# Design review of a minibinder against a core-binding domain

The starting design was a helical minibinder of 69 residues that laid its first two helices against a core-binding (CB) domain-containing protein from Oscillospiraceae. The target sequence may represent just one domain of that protein.

Target: MEELFKEWLANHTTLSANSVYKYSRAIVSISNDMISEKVLSASLYTITSSGDLTPLIKEIYSNASFMQKDKRGNKMYSNALNHYYDFLKER

Starting design: NNPGKPESQMTPDERREYRQDQRMAKQADPVVRQIYLESMLRNALAAGKKGAREARRARRQLAELAAAQ

Folding the sequences together gives this model.
């Protein structure tokens, strides 16, 4: 799913190549952190529908460690989740 | 790549793109935006007095989102 997400971002947004890479890799970072904290059982890239992503986003946003990291990163991680949700919704 | 870089450490080009993306994120899907704002409100309330402004902002933005639905 990572390569498909990158292609979608490049073709459907005005994001630079660096930002496309940044957001695609941010999904990996979120996945690894949430697996380590037992919030997720697998990478978010295993999720193929926006309906299945929604409850996982709820769990992620309920995690205080994630929300602190996201705030320190100027919402970079929550923006990545917004883009991934849009990708799944529109593919 | 260094995701999560503070805005003060961005080059001018990085900052411009970041601010453009932040404007686009305000137009995020209402489902995801509501979840985010509810979590922002919950965290702000847990911070007590320190979170009072953030809580008011979250409540206002949730009301605006509901009115737009």
């Amino acid at each position: 799913m990572e390569e498909l997400f990158k292609e979608w971002l490049a073709n459907h947004t005005t994001l630079s190549a660096n930002s496309v890479y940044k957001y695609s890799r941010a999904i990996v970072s979120i996945s690894n952190d949430m697996i380590s904290e037992k919030v997720l059982s697998a990478s978010l890239y295993t999720i193929t529908s926006s309906g299945d992503l929604t409850p996982l986003i709820k769990e992620i946003y309920s995690n205080a460690s994630f929300m602190q990291k996201d705030k320190r990163g100027n919402k970079m991680y929550s923006n990545a989740l917004n883009h991934y949700y849009d990708f799944l919704k529109e593919r | 790549n260094n995701p999560g870089k503070p805005e003060s450490q961005m080059t001018p080009d990085e900052r411009r793109e970041y601010r453009q993306d932040q404007r686009m994120a305000k137009q995020a899907d209402p489902v995801v935006r509501q979840i985010y704002l509810e979590s922002m409100l919950r965290n702000a309330l847990a911070a007590g007095k320190k979170g009072a402004r953030e809580a008011r902002r979250a409540r206002r933005q949730l009301a605006e989102l509901a009115a737009a639905q």

All structures and binding outcomes were computed, not measured.

On binder helix 1, Glu17 hydrogen-bonded to target Ser16 and Ser19, Gln20 to target Thr14, and Asp21 to target Tyr23. In the following loop, Asp29 formed a salt bridge with target Lys89. Binder helix 2 set Val32, Ile35, Tyr36 and Ser39 against a more hydrophobic surface that included target Ile57, Tyr61, Met67 and Tyr85.

Each step replaced binder residues in the best design so far, called the reference, and was judged against it.

## Step 1: valine in place of Ile35

This helix 2 replacement was expected to give a weaker binder. Valine, one carbon smaller, still met target Lys58 and Tyr61 but no longer reached Ile57, suggesting that it filled the site less well.

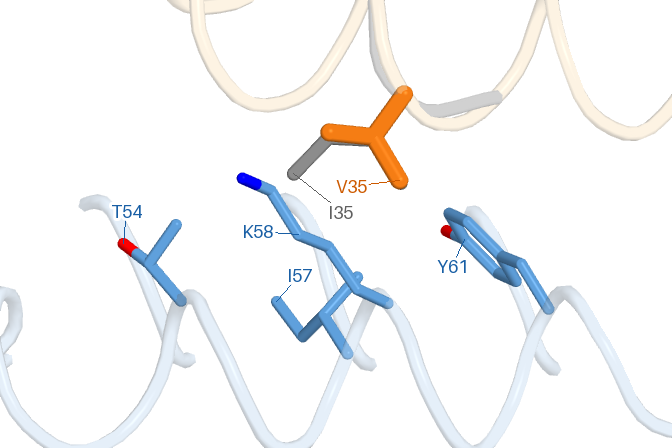
Valine (orange) in place of binder Ile35 (gray), with target Ile57, Lys58 and Tyr61 (blue). Here and below, any dashes link polar atoms that lie close in one sampled model; only those that persist from model to model count as bonds in the text.

## Step 2: tyrosine in place of Gln22, arginine in place of Asn43

Predicted binding stayed about the same, and neither replacement was kept. On binder helix 1, tyrosine gave up glutamine's faint contacts. On helix 2, Arg43 and the unchanged Met40 settled against target Met67 without net benefit.

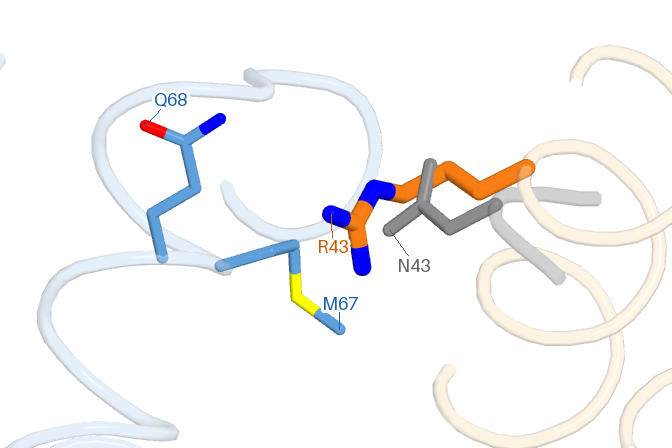
Arginine in place of binder Asn43, with target Met67 and Gln68.

## Step 3: aspartate in place of Met40

The variant was expected to be a comparable binder, so the reference stood. Both side chains only grazed target Met67 from helix 2, which may explain why a charge was tolerated.

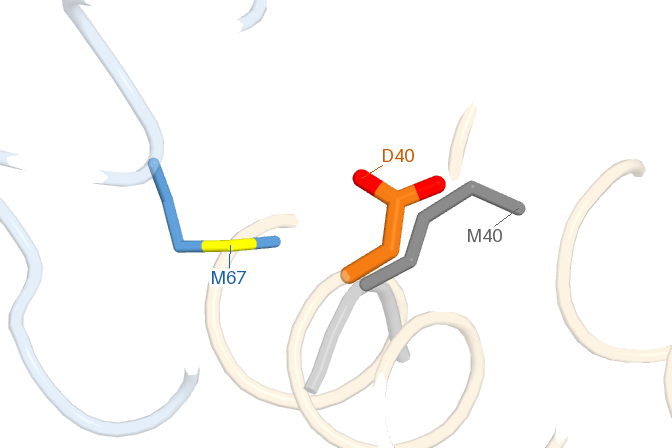
Aspartate in place of binder Met40, with target Met67.

## Step 4: glutamate in place of Asp29, methionine in place of Ser39

A weaker binder was expected from this pair, and it could not be placed reliably on the target. The loop aspartate had paired with target Lys89, and the helix 2 serine had hydrogen-bonded to the backbone of target Tyr61. Longer side chains may have disturbed either site.

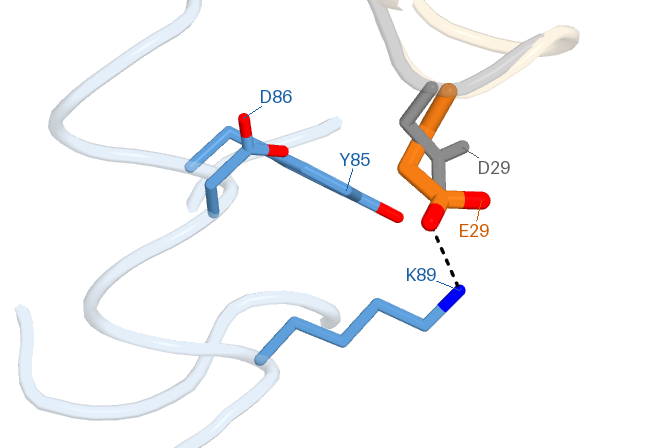
Glutamate in place of binder Asp29, with target Tyr85, Asp86 and Lys89.

## Step 5: glutamate in place of Met24, leucine in place of Val32

This design was expected to be a stronger binder and became the reference. On helix 1, where methionine had found no lasting partner, glutamate hydrogen-bonded to target Tyr23 and His83. On helix 2, leucine retained valine's contacts with target Ile57 and Tyr85 and added Asn82.

Binder Asp21 also gained a salt bridge to target Lys22, and the backbone of binder Ala25 bonded to target Asn79. Polar pairing and fuller packing could both have helped.

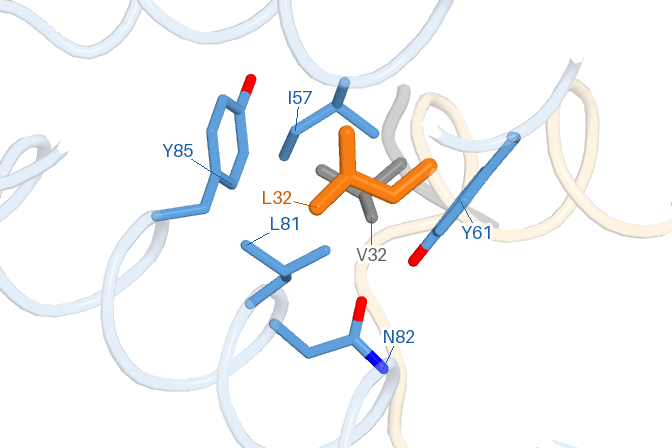
Leucine in place of binder Val32, with target Ile57, Asn82 and Tyr85.

## Step 6: methionine in place of Asn43

This single replacement on helix 2 was expected to make a stronger binder and was carried forward. Asparagine had only brushed target Met67, whereas methionine lay against both Ala64 and Met67. Arginine had also reached that patch in step 2, so an uncharged, hydrophobic side chain probably mattered beyond length alone.

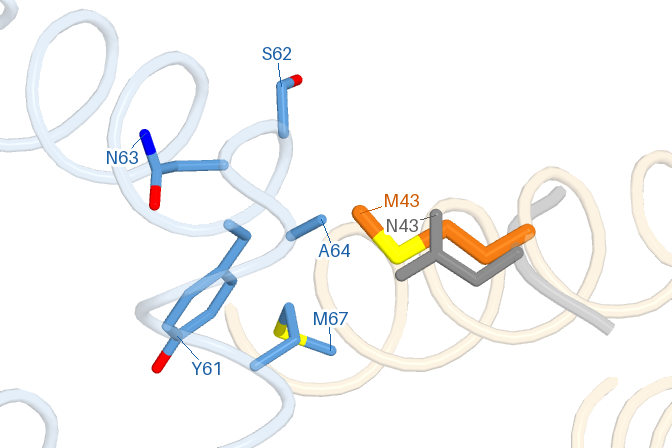
Methionine in place of binder Asn43, with target Tyr61, Ala64 and Met67.

## Step 7: tryptophan in place of Tyr18, glycine in place of Val31

Together these were expected to produce a weaker binder. Tryptophan on helix 1 stayed against target Asn74 but lost the backbone hydrogen bond to it. The binder shifted, and its Glu17 and Asp21 lost their salt bridges to target Lys22. Glycine, a poor helix former, may also have loosened helix 2.

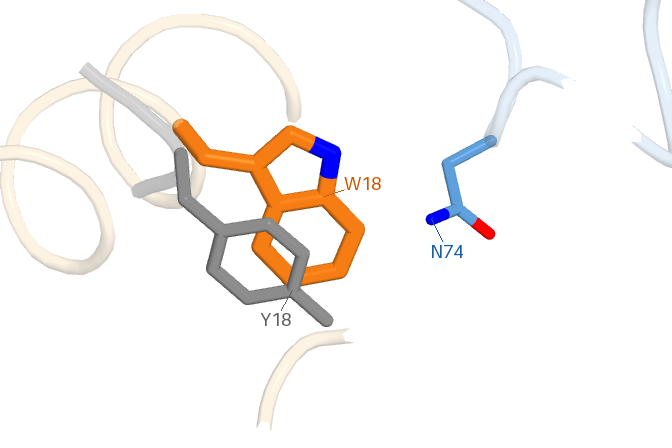
Tryptophan in place of binder Tyr18, with target Asn74 and the old binder laid onto the new pose.

## Step 8: methionine in place of both Glu24 and Leu32

The expectation was a weaker binder. Binder Met24 touched target His83 but could not reproduce glutamate's hydrogen bonds, and binder Ala25 lost its backbone bond to target Asn79. Binder Met32 additionally reached target Leu81, yet the extra packing apparently did not offset the polar losses.

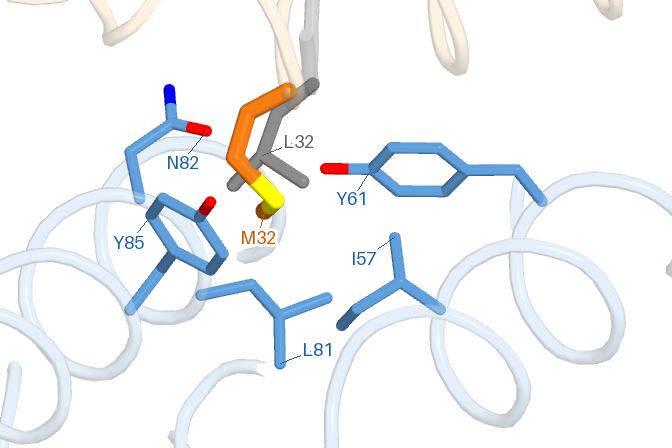
Methionine in place of binder Leu32, with target Ile57, Leu81 and Tyr85.

## Step 9: glutamate in place of Leu45

Expected binding was essentially unchanged, and the reference was retained. Neither side chain engaged the target from this helix 2 position.

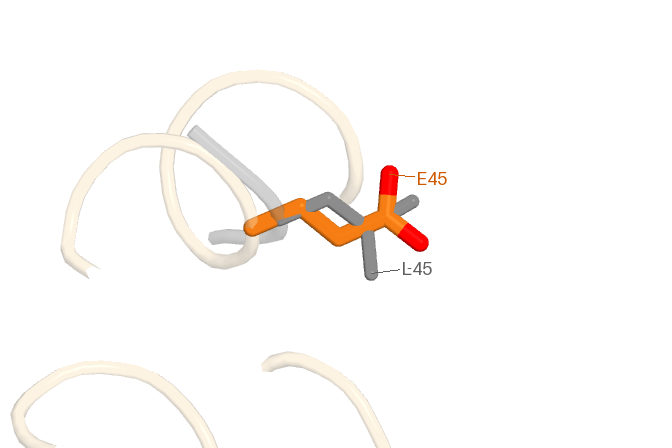
Glutamate in place of binder Leu45, with no target residue near enough to draw.

## Step 10: glutamate in place of Asn1, tyrosine in place of Gln20

These replacements, at the N-terminus and on helix 1, were expected to yield a weaker binder. Glutamate found no partner. Tyrosine leaned on target Leu15, but binder Glu24 lost both its hydrogen bond and its packing with target Tyr23, perhaps displaced by the ring one helical turn away.

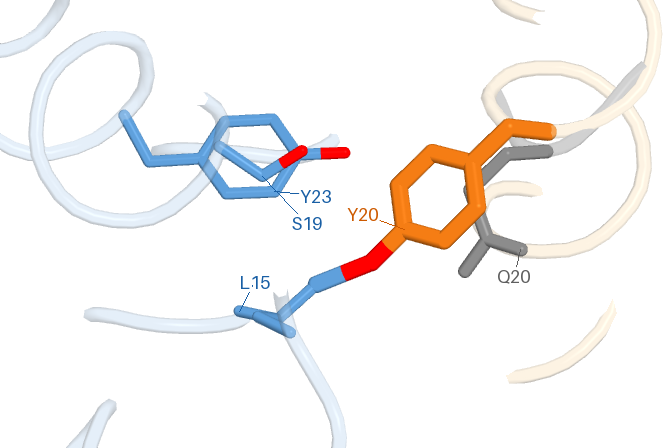
Tyrosine in place of binder Gln20, with target Leu15, Ser19 and Tyr23.

## Step 11: arginine in place of Asn1, glutamine in place of Glu24, tyrosine in place of Leu32

This variant was expected to be a far weaker binder. No dependable bound arrangement emerged, so its contacts could not explain the loss. Tyrosine may have been too bulky beside target Ile57 and Tyr85, or glutamine a poorer partner for target Tyr23 and His83.

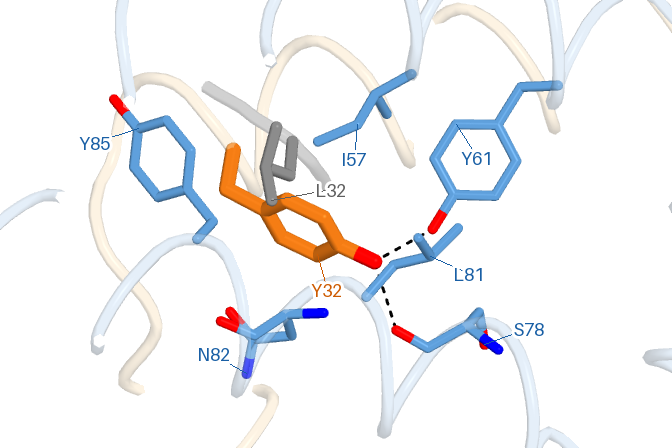
Tyrosine in place of binder Leu32, with target Ile57, Tyr61 and Tyr85.

## Step 12: asparagine in place of Glu17, arginine in place of Glu24, aspartate in place of Ala28

Changing helix 1 and the following loop this way was expected to give a weaker binder. Arginine formed a salt bridge with target Asp86, and aspartate hydrogen-bonded to target Asn82. However, the binder moved, losing its salt bridges to target Lys22 and the bonds from its Glu24 to target Tyr23 and His83. The new pairings seemed poor substitutes.

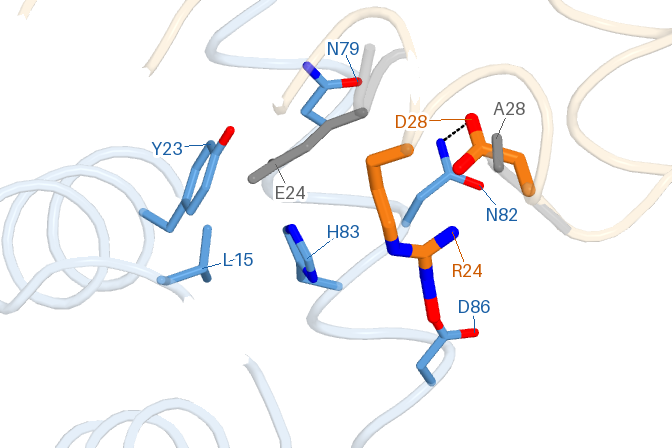
Arginine and aspartate in place of binder Glu24 and Ala28, with target Tyr23, Asn82, His83 and Asp86.

## Step 13: leucine in place of Ala28, isoleucine in place of Val31, glutamine in place of Glu54

A binder of similar strength was expected, and nothing was carried forward. The loop leucine reached target His83 and the helix 2 isoleucine met target Tyr85, while helix 3 still only skimmed target Lys71. Binder Asp21 and Glu24 lost their hydrogen bonds to target Tyr23, possibly cancelling the added packing.

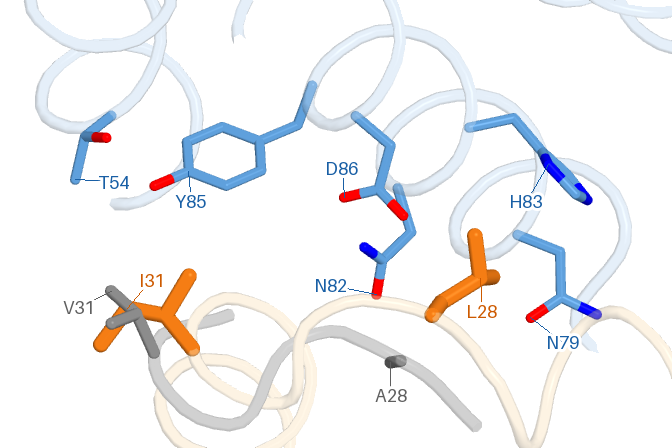
Leucine and isoleucine in place of binder Ala28 and Val31, with target Asn82, His83 and Tyr85.

## Step 14: arginine in place of Asn2, methionine in place of Ala25

The result was expected to be a weaker binder, for reasons the contacts did not reveal. Methionine on helix 1 preserved alanine's interactions with target Lys75 and Asn79, and arginine in the N-terminal loop scarcely reached target Lys71.

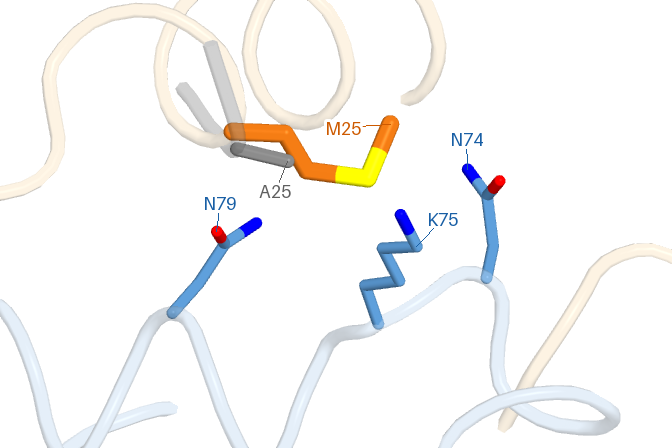
Methionine in place of binder Ala25, with target Asn74, Lys75 and Asn79.

## Step 15: glutamine in place of Asp21, glutamate in place of Val31

Expected to be a stronger binder, this design became the reference. Glutamine on helix 1 gave up the salt bridge to target Lys22 but kept the bond to Tyr23. Its longer, neutral side chain also hydrogen-bonded to target Asn79 and rested against Asn74 and Met76. On helix 2, glutamate paired with target Lys58. Neither replacement was tested alone.

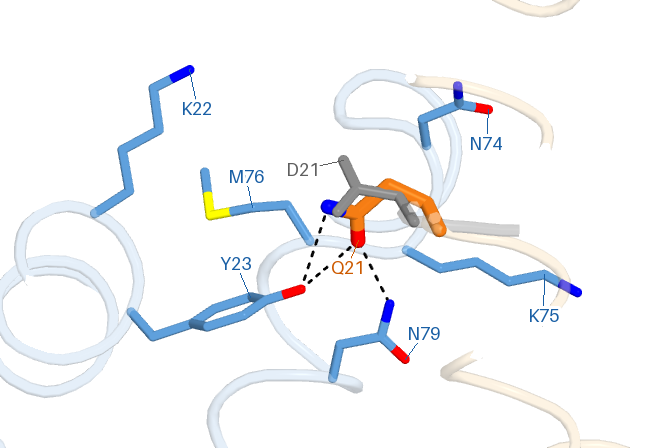
Glutamine in place of binder Asp21, with target Lys22, Tyr23, Met76 and Asn79.

## Step 16: aspartate in place of Glu31, asparagine in place of Glu54

Predicted binding held about level, leaving the reference in place. Salt bridges from helix 2 to target Lys58 and from helix 3 to target Lys71 both disappeared. They probably contributed little, which pointed indirectly to binder Gln21 as the more useful replacement in step 15.

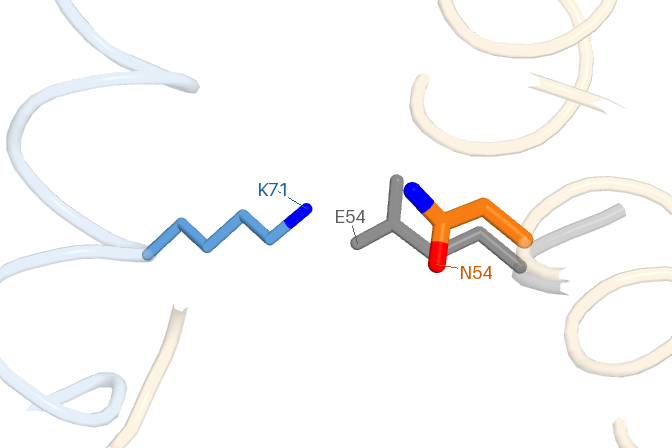
Asparagine in place of binder Glu54, with target Lys71.

## Step 17: methionine in place of Ile35, alanine in place of Ser39, glutamate in place of Met40

These helix 2 replacements were expected to make a stronger binder, and all were kept. Methionine maintained the contacts with target Lys58 and Tyr61. Alanine traded serine's hydrogen bond to the target Tyr61 backbone for packing against that residue, while glutamate stayed at the margin. Binder Tyr36 regained contact with target Lys75. A better hydrophobic fit was plausible, though no single replacement could be credited.

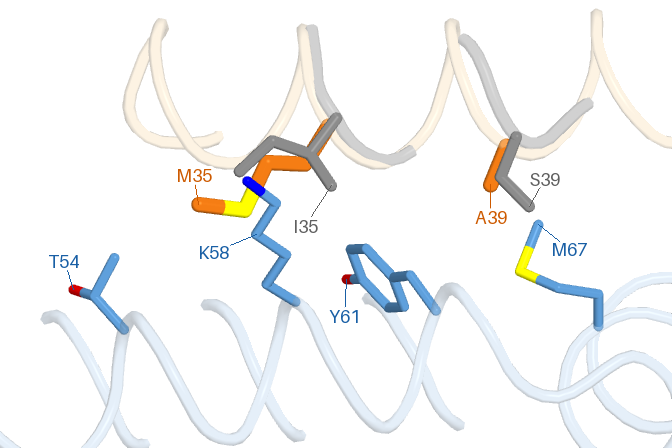
Methionine and alanine in place of binder Ile35 and Ser39, with target Lys58, Tyr61 and Met67.

## Step 18: leucine in place of Glu24, phenylalanine in place of Ala39

A far weaker binder was expected here. Leucine on helix 1 could not hydrogen-bond to target Tyr23 or His83 and made only glancing contacts. Phenylalanine on helix 2 stayed on target Tyr61 but exchanged Met67 for Ser62, perhaps because the ring did not fit where alanine had.

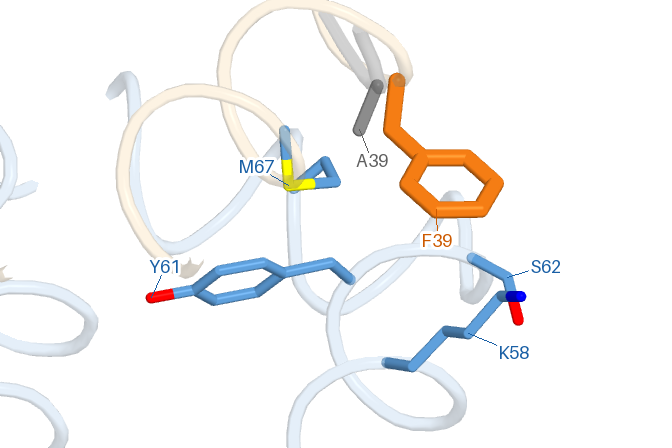
Phenylalanine in place of binder Ala39, with target Tyr61, Ser62 and Met67.

## Step 19: asparagine in place of Pro3, alanine in place of both Glu31 and Leu32

This combination was expected to be a weaker binder. Asparagine in the N-terminal loop lost proline's contact with target Lys71, while binder Glu31 had little contact left to lose. Binder Ala32 fell short of target Ile57 and Tyr85, and the adjacent loop let go of target Asn82, Tyr85 and Lys89, suggesting that leucine had helped seat this region.

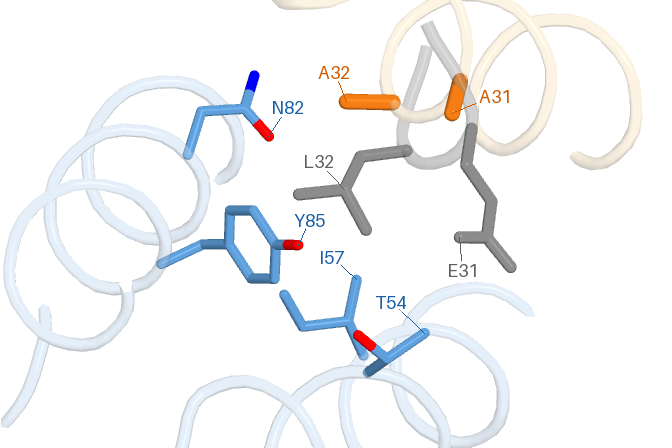
Alanine in place of binder Glu31 and Leu32, with target Thr54, Ile57, Asn82 and Tyr85.

## The final design

The best design came from step 17. It had a confidently predicted interface and was expected to be a far stronger binder than the start, carrying Gln21, Glu24, Glu31, Leu32, Met35, Ala39, Glu40 and Met43.

Final design: NNPGKPESQMTPDERREYRQQQREAKQADPELRQMYLEAELRMALAAGKKGAREARRARRQLAELAAAQ

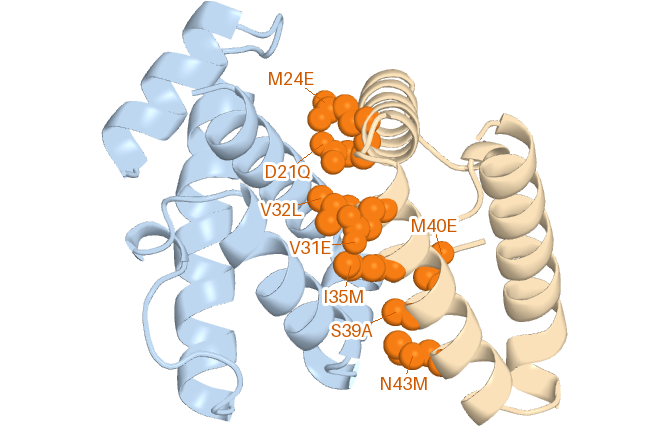
The final complex, with the target pale blue, the binder pale orange and side chains that differ from the start as orange spheres.

## What this target wants from a binder

On binder helix 1, the predictions favored hydrogen-bonding side chains: glutamine at 21 for target Tyr23 and Asn79, and glutamate at 24 for target Tyr23 and His83. Every variant that replaced Glu24 was expected to bind more weakly, although each carried other changes too.

On binder helix 2, they favored hydrophobic side chains of fitting size: leucine at 32 against target Ile57 and Tyr85, and methionine at 35 and alanine at 39 around target Tyr61, alongside the unchanged binder Tyr36. Methionine at 43, against target Met67, was the only gain isolated to one replacement.

Binder positions 40 and 45 tolerated acidic residues, and salt bridges from 31 and 54 appeared dispensable. The predictions disfavored valine at 35 and, in combined replacements, bulky residues at 39, alanine or tyrosine at 32, and extra packing gained at the expense of helix 1's hydrogen bonds.